User: The target is a DUF4440 domain-containing protein from Rhizobium.

Target sequence: MTVEYELLEAERALYDAMVRKDIGALEGILHSDLIFVHSTALVEDRPAYLASVAANRYRYESIVPRPGGITRAYGDFALMSAEVDMNATLHVQVVLGWVREASRWLLVLRHAARIP

Starting antibody Fv, numbered sequentially along each chain: VH: DVQLQESGPSLVKPSQTLSLTCSVTGDSISVKVLSWIRKFPGNRLEYMGFVRNSDRKFYNPSLKSRISITRDTSKNQYYLDLNSVTTEDTATYYCANDILDYWGQGTLVTVSA VL: DIVLTQSPATLSVTPGNSVSLSCRASQSITNALHWYQQKSHESPRLLIKYASTLESGIPSRFSGSGSGTDFTLSINSVETEDFGMYFCQQVYRPLTTFGGGTKLEIK

Predicted complex (target, then binder):
């Protein structure tokens, strides 16, 4: 019950922080080992992604996961997979990887692939 | 294109189990998530839950102890079971896909003694 | 749960005039709001995705606006086929919820 709910809330918090370009919130969500793979195949680590957000490199209007996502928990590690609508018109398959440290879920992986 | 069609009894007695089938025809492989929604006589819509091809399920918490959504991949059919019904479960029941852009025709189920 | 409040409950209009229907969310949902039309004896039909994106095949007289908590569906020059129920839906959180609907009827 609570692990899946915690991960869904962490996902919502991540997407809200991305849309708001909230660096402080992102710093609390992103793990130091982050691998962030954009749908263009651009890969950023945590410092690079934070700098890109701060520089307004990415236009995030809305990020909404579709129903039917999958969550798999392995102790303090978890994977989430969902189809996501970004900015209403960009449809992507997203995989998120989370690690639990000090009772908080931190994002270690975000991988997006375009759905044609 | 894909077609969704609900079927089942139109009348169910209180305390019984309401059982409905959603049949998927046409481009059935494109339906990865099947949702159930109901519309009460006062026009209130309620999302009931879904099932995914990988047996991932979500149930509306208000229905969680009473609802079961299942599938039979060999028949391209999805099932809704709602047990212990009362007159408050009288509604038109719909099946739909993940983003609710494809809906079945709906089937009215009346719960009455 | 996120509550969507639609107003007015009923809206009477003479064909050819324009109308606006309101949907208010109990908390911010960004632009994660869809609009549906349901005519008598028909299933709901998706009109607008994500507050303002018109669904394919929907006439351009339909438009949507808003973000956060306040959303509007506008119908420019209402036609006789537009009468029926209109519902908003939030897709921001997993338990999707619907507004109570606005009935659009002929004046």
């Amino acid at each position: 019950m609570t692990v899946e709910y915690e991960l869904l809330e962490a996902e919502r918090a991540l997407y809200d922080a991305m849309v708001r370009k909230d660096i402080g919130a992102l710093e609390g969500i992103l793990h130091s080992d982050l691998i962030f793979v954009h749908s263009t195949a651009l890969v950023e680590d945590r410092p690079a992604y934070l700098a890109s957000v701060a520089a307004n490199r990415y236009r995030y209007e809305s990020i909404v996961p579709r129903p039917g996502g999958i969550t798999r928990a392995y102790g303090d590690f978890a994977l989430m997979s969902a189809e996501v609508d970004m900015n209403a018109t960009l449809h992507v398959q997203v995989v998120l990887g989370w690690v639990r440290e000090a009772s908080r879920w931190l994002l270690v992986l975000r991988h997006a692939a375009r759905i044609p | 294109d894909v077609q969704l069609q609900e079927s089942g009894p139109s009348l169910v007695k209180p305390s019984q189990t309401l059982s409905l089938t959603c049949s998927v025809t046409g481009d059935s492989i494109s339906v990865k998530v099947l949702s159930w929604i109901r519309k009460f006589p006062g026009n209130r819509l309620e999302y009931m839950g879904f099932v995914r091809n990988s047996d991932r399920k979500f149930y509306n918490p208000s229905l969680k102890s009473r609802i079961s959504i299942t599938r039979d991949t060999s028949k391209n059919q999805y099932y809704l079971d709602l047990n212990s019904v009362t007159t408050e479960d009288t509604a038109t029941y719909y099946c739909a896909n993940d983003i609710l852009d494809y809906w079945g025709q709906g089937t009215l189920v009346t719960v009455s003694a | 749960d996120i509550v969507l409040t639609q107003s007015p409950a009923t809206l009477s209009v003479t064909p050819g005039n324009s109308v606006s229907l309101s949907c208010r969310a109990s908390q911010s949902i960004t632009n994660a709001l869809h609009w549906y039309q349901q005519k008598s004896h028909e299933s709901p039909r998706l009109l607008i995705k994500y507050a303002s994106t018109l669904e394919s095949g929907i006439p351009s007289r339909f438009s949507g606006s808003g973000s956060g908590t306040d959303f509007t569906l506008s119908i420019n020059s209402v036609e006789t086929e537009d009468f029926g129920m209109y519902f908003c839906q939030q897709v921001y959180r997993p338990l999707t919820t619907f507004g109570g609907g606005t009935k659009l009827e002929i004046k």

Expert: The structures and binding effects are a model's predictions, presumably reasonable but not measured.

User: Heavy Lys32 and light Arg93 form salt bridges with target Glu83 and Glu9. Heavy Arg52 contacts target Gly68 and Ile70, and light Asn31 hydrogen-bonds to target Ser62. Any binding benefit from heavy p.Lys32Val and p.Arg52Ser with light p.Asn31His and p.Arg93Tyr?

Expert: None. It's a large predicted liability, and no reliable complex emerges. Losing several polar contacts together may be responsible.

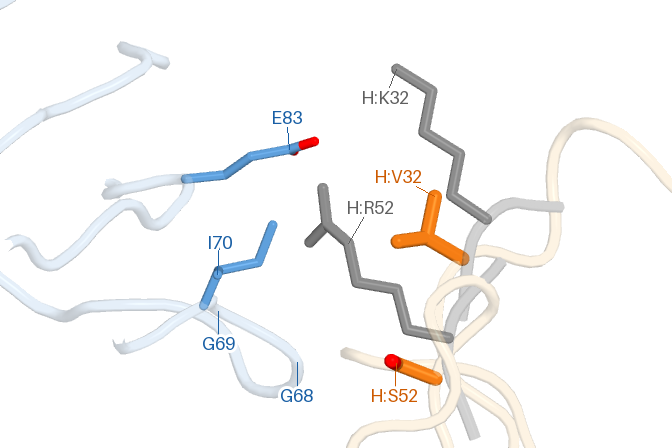
Heavy p.Arg52Ser and p.Lys32Val, with old side chains gray, new ones orange, and target Gly68, Ile70 and Glu83 blue. The close-ups each come from a single predicted structure, whose polar contacts are dashed; the text follows the consensus of the predictions, so the two can differ.

User: Heavy Ile99 rests against target Arg66, while heavy Ser54 has no steady partner. Are heavy p.Ser54Glu and p.Ile99Glu with light p.Asn31Thr and p.Arg93Lys predicted to strengthen or weaken binding?

Expert: Predicted to weaken it greatly, leaving the antibody's placement uncertain. Glutamate could pair with Arg66, but nonpolar packing may matter more there.

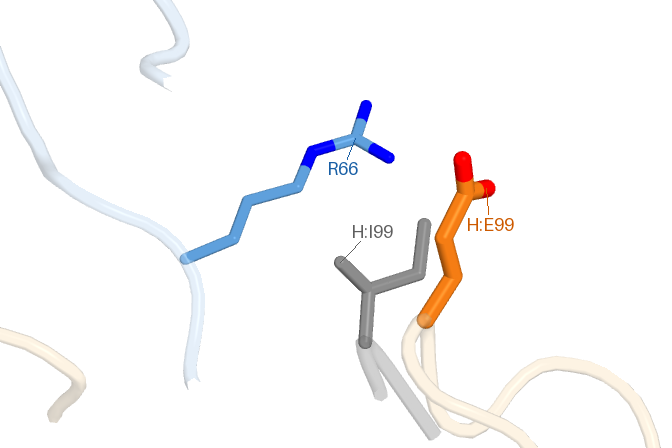
Heavy p.Ile99Glu beside target Arg66, overlaid on the starting pose.

User: Heavy Ile29 makes no lasting target contact. Are heavy p.Ile29Ser and p.Ile99Met with light p.Asn31Thr expected to enhance or reduce affinity?

Expert: Expected to reduce it sharply, with no dependable pose. Changing heavy Ile99 and light Asn31 may again disturb contacts with target Arg66 and Ser62.

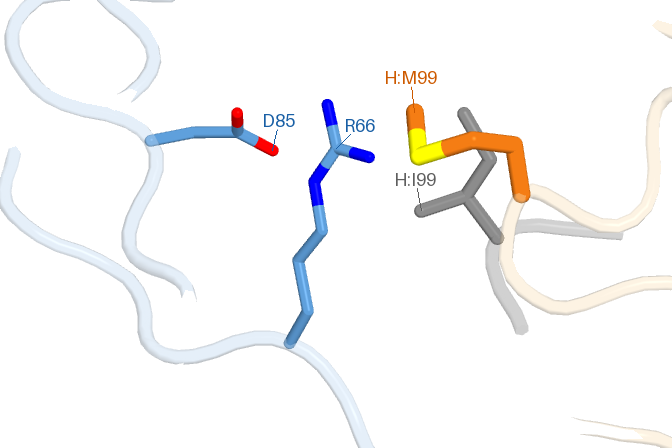
Heavy p.Ile99Met near target Arg66 and Asp85, overlaid on the starting pose.

User: Light Ala32 grazes target Val64. Any benefit from light p.Ala32Thr alone?

Expert: None. Predicted binding is far worse, and the pose is unsettled. Threonine adds bulk and a hydroxyl, but the contacts don't explain the loss.

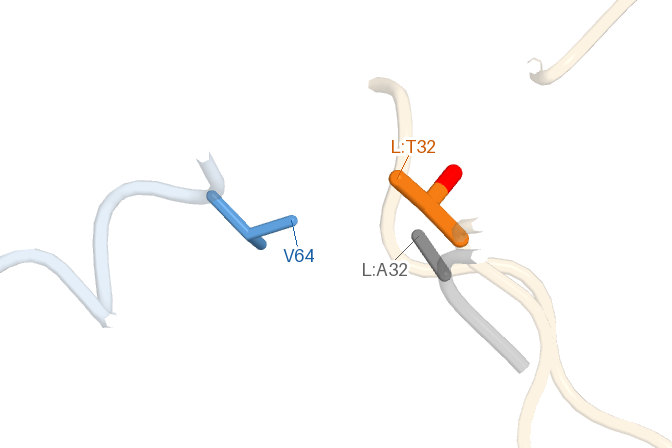
Light p.Ala32Thr beside target Val64.

User: Light Tyr92 lies against target Arg12 and Asp16, hydrogen-bonding to both. Is heavy p.Arg52Pro with light p.Asn31Tyr, p.Ala32Gly and p.Tyr92Leu predicted to strengthen or weaken binding?

Expert: Predicted to weaken it greatly, with no convincing complex. Leucine lacks the hydroxyl for Asp16, and proline may distort the heavy loop, though their effects can't be separated.

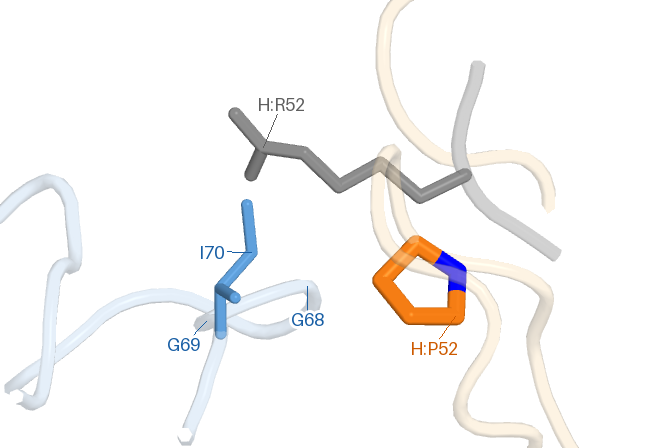
Heavy p.Arg52Pro near target Gly68 and Ile70, overlaid on the starting pose.

User: Heavy Phe50, in CDR-H2, covers target Pro67 and Gly68. Is heavy p.Phe50Tyr expected to be affinity-enhancing or affinity-reducing?

Expert: Expected to be enhancing, so this becomes the best design so far. Tyrosine keeps the packing and adds a hydrogen bond to the Gly68 backbone, while heavy Val33 gains contact with Pro67. Glycine leaves its backbone accessible, which probably suits a ring tipped with a hydroxyl.

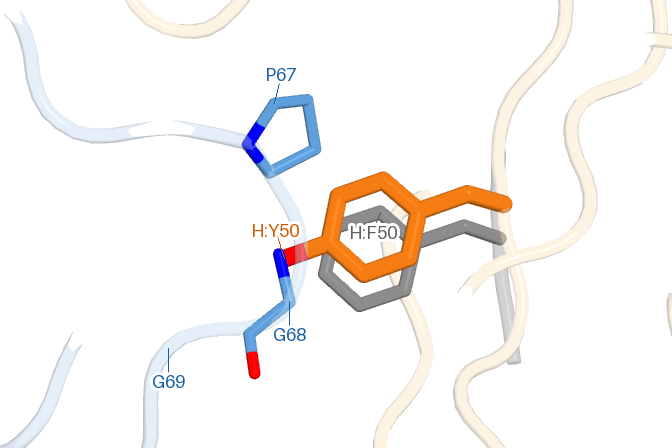
Heavy p.Phe50Tyr beside target Pro67, Gly68 and Gly69.

User: Heavy Asp98 pairs with target Arg66 but lies near the like-charged target Glu83. Light Thr30 brushes target Glu61 and Ser62. Any benefit from adding heavy p.Val33Leu and p.Asp98Phe with light p.Thr30Asn?

Expert: None. It's a major predicted liability, without a trustworthy pose. The larger heavy-chain residues might crowd the target loop around Pro67.

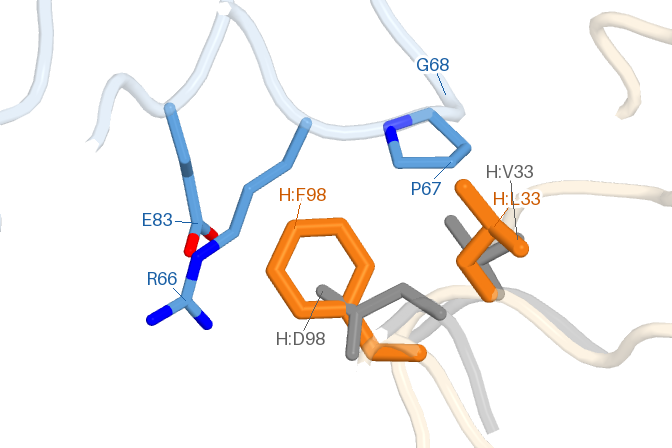
Heavy p.Asp98Phe and p.Val33Leu near target Arg66, Pro67 and Glu83, overlaid on the earlier pose.

User: Heavy p.Ile99Tyr with light p.Tyr92Asp and p.Arg93Asp replaces residues touching target Arg66, Arg12, Asp16 and Glu9. Is this variant predicted to strengthen or weaken binding?

Expert: Predicted to weaken it severely. No clear binding arrangement appears, but the new aspartates plausibly repel Asp16 and Glu9 on the target helix.

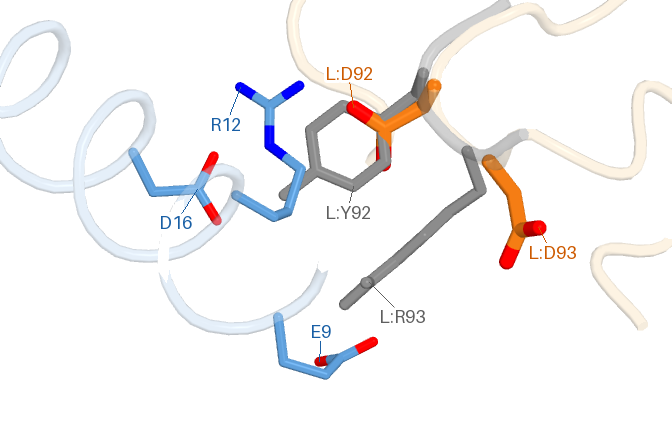
Light p.Tyr92Asp and p.Arg93Asp near target Glu9, Arg12 and Asp16, overlaid on the earlier pose.

User: Light Pro94 has no steady contact, light Thr30 and Ala32 only skim the target, and light Arg93 pairs with target Glu9. Are light p.Thr30Tyr, p.Ala32Thr, p.Arg93Tyr and p.Pro94Tyr expected to enhance or reduce affinity?

Expert: Expected to enhance it, and all four join heavy Tyr50 in the best design so far. Light Tyr30 hydrogen-bonds to target Asp16 and leans on Val19 and Arg20. Light Tyr93 packs against and hydrogen-bonds to target Glu9, light Tyr94 covers target Tyr5, Leu8 and Glu9, and light Thr32 meets target Val64. Heavy Asp98 loses its salt bridge.

Tyrosines probably suit this helix because it mixes charged and nonpolar surfaces, although no single mutation can take the credit. Light p.Ala32Thr was harmful alone, so its effect may depend on its neighbours.

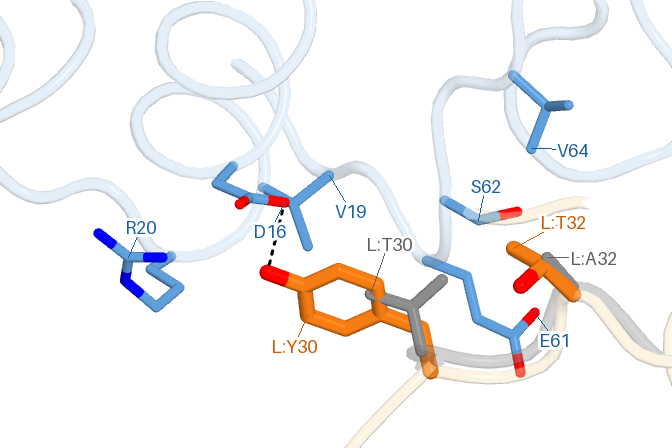
Light p.Thr30Tyr and p.Ala32Thr with target Asp16, Val19, Arg20, Glu61, Ser62 and Val64.

User: Light Asn31 now hydrogen-bonds to target Glu61 and Ser62. Any benefit from light p.Asn31Ala, with light p.Tyr94Phe at the helix and heavy p.Tyr50Gly at target Pro67 and Gly68?

Expert: None. Predicted binding falls steeply, and the placement is unreliable. Losing the heavy Tyr50 ring and the light-chain polar groups likely weakens several patches at once.

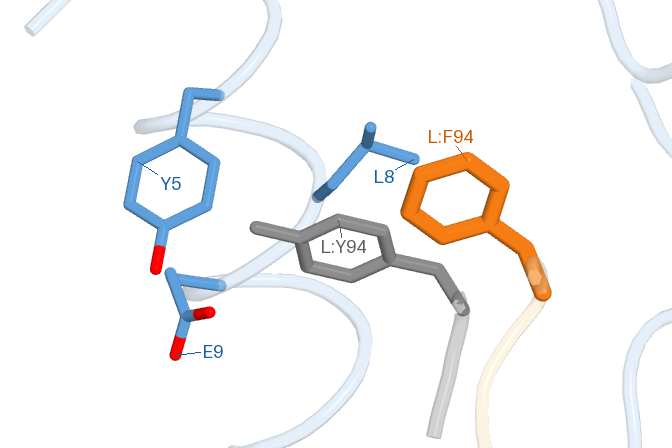
Light p.Tyr94Phe beside target Tyr5, Leu8 and Glu9.

User: Heavy Tyr50 and Arg52 both hydrogen-bond to target Gly68, and heavy Asp98 remains near target Glu83. Are heavy p.Tyr50Phe, p.Arg52His and p.Asp98Glu predicted to strengthen or weaken binding?

Expert: Predicted to weaken it. Heavy Phe50 keeps the packing but loses the hydrogen bond, while heavy His52 keeps its bond but gives up target Ile70. Heavy Glu98 touches target Arg66, still near Glu83. The lost contacts may explain the decline.

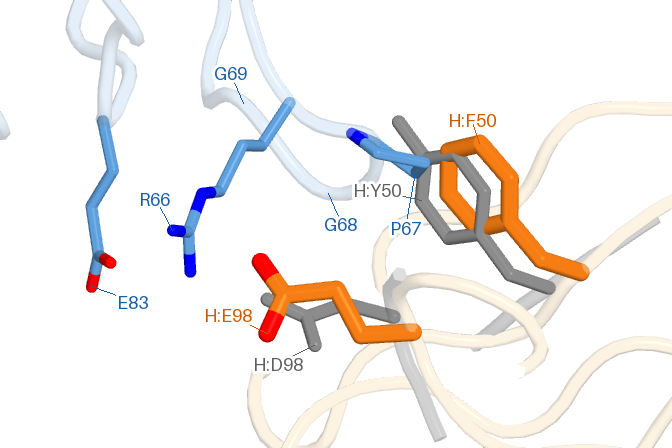
Heavy p.Tyr50Phe and p.Asp98Glu with target Arg66, Pro67, Gly68 and Glu83.

User: Light Val91 sits against target Val64. Are heavy p.Tyr50Phe and p.Ile99Ala with light p.Val91Asn and p.Tyr94His expected to enhance or reduce affinity?

Expert: Expected to reduce it greatly, with no well-defined complex. Smaller or more polar side chains probably sacrifice packing on target Arg66, Val64 and the helix.

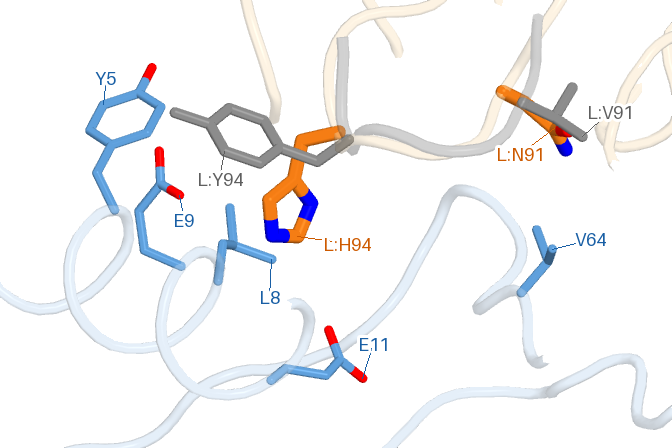
Light p.Tyr94His and p.Val91Asn near target Tyr5, Leu8, Glu9 and Val64, overlaid on the earlier pose.

User: Heavy Lys57 grazes target Glu4, light Thr53 grazes target Ala88, and heavy Asp98 still neighbours target Glu83. Any benefit from heavy p.Lys57Thr and p.Asp98Ala with light p.Thr53Ile?

Expert: Yes, a predicted benefit, and all three carry forward. Their contacts are faint: heavy Thr57 with target Glu4, heavy Ala98 with target Pro67, and light Ile53 with target Ala88 and Thr89. Relieving repulsion near Glu83 may help, although that change isn't isolated and heavy Lys32 loses its salt bridge there.

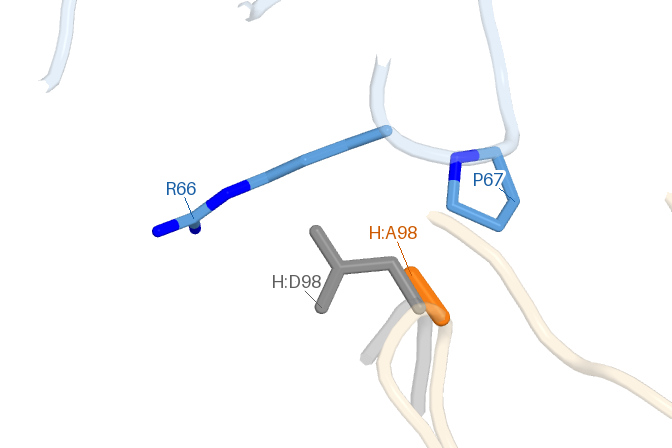
Heavy p.Asp98Ala near target Arg66 and Pro67.

User: Heavy Arg56 now rests on target Ile70, light Thr32 on target Val64, and light Tyr94 also hydrogen-bonds to target Glu9. Is heavy p.Arg56Pro with light p.Thr32His and p.Tyr94Asp predicted to strengthen or weaken binding?

Expert: Predicted to weaken it drastically, leaving the pose in doubt. One possible cause is trading a broad ring for a negative charge beside Glu9.

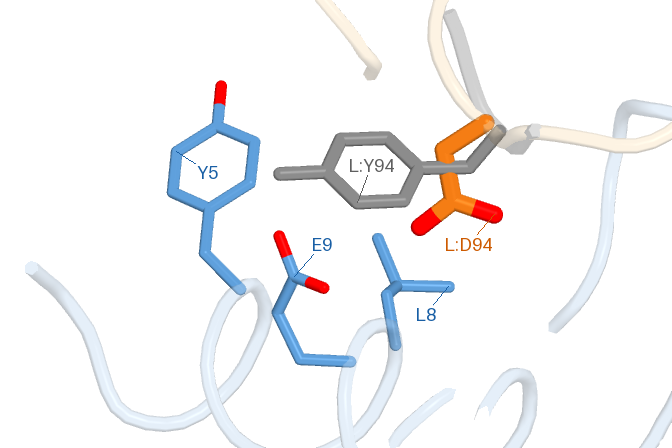
Light p.Tyr94Asp near target Tyr5, Leu8 and Glu9, overlaid on the earlier pose.

User: Light Tyr93 lies against target Glu9 and hydrogen-bonds to it. Is light p.Tyr93Arg expected to be affinity-enhancing or affinity-reducing?

Expert: Expected to be strongly reducing. Arginine restores the Glu9 salt bridge and touches target Arg12, but heavy Phe58 and Tyr59 lose target Tyr5, and light Tyr30 loses its bond to target Asp16. Tyrosine seems to support the fit along the whole helix, which matters more here than a charge pair.

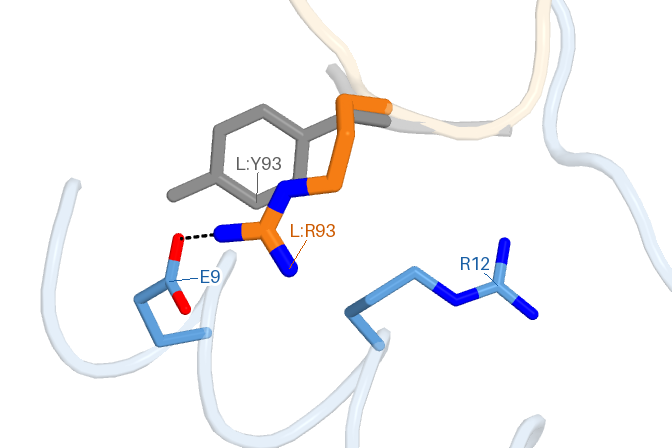
Light p.Tyr93Arg with target Glu9 and Arg12.

User: Which design comes out best overall?

Expert: The one combining heavy p.Phe50Tyr, p.Lys57Thr and p.Asp98Ala with light p.Thr30Tyr, p.Ala32Thr, p.Thr53Ile, p.Arg93Tyr and p.Pro94Tyr. It is predicted to bind far better than the starting antibody, with a confidently modelled interface.

Its sequence: VH: DVQLQESGPSLVKPSQTLSLTCSVTGDSISVKVLSWIRKFPGNRLEYMGYVRNSDRTFYNPSLKSRISITRDTSKNQYYLDLNSVTTEDTATYYCANAILDYWGQGTLVTVSA VL: DIVLTQSPATLSVTPGNSVSLSCRASQSIYNTLHWYQQKSHESPRLLIKYASILESGIPSRFSGSGSGTDFTLSINSVETEDFGMYFCQQVYYYLTTFGGGTKLEIK

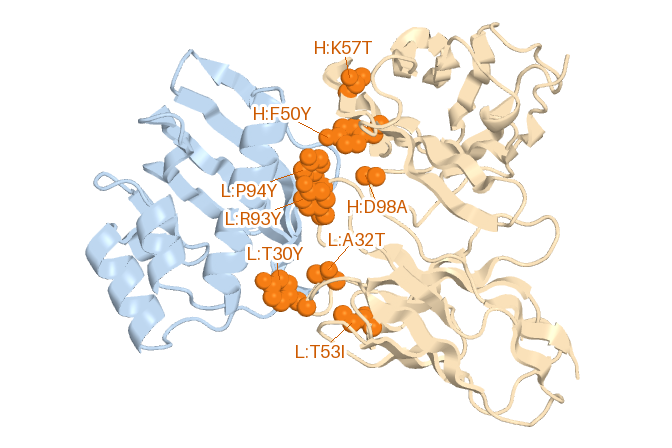
The final complex, with the target pale blue, the antibody pale orange and mutated side chains as orange spheres.

User: What does this target want from a binder?

Expert: The predictions favor tyrosines at light 30, 92, 93 and 94, combining packing and hydrogen bonds along the target helix from Tyr5 to Arg20. On the target stretch from Arg66 to Ile70, they favor backbone hydrogen bonds from heavy Tyr50 and Arg52, nonpolar packing from heavy Val33 and Ile99, and perhaps a small neutral residue at heavy 98. Light Thr32, Val91 and Tyr50 cover target Val64, while polar light Asn31 holds target Ser62.

The clearest evidence supports tyrosine at heavy 50 and light 93, each tested alone. More tentatively, the combined variants argue against acidic residues facing target Glu9, Asp16 or Glu83, prolines in CDR-H2, and trimming side chains that already pack against the target.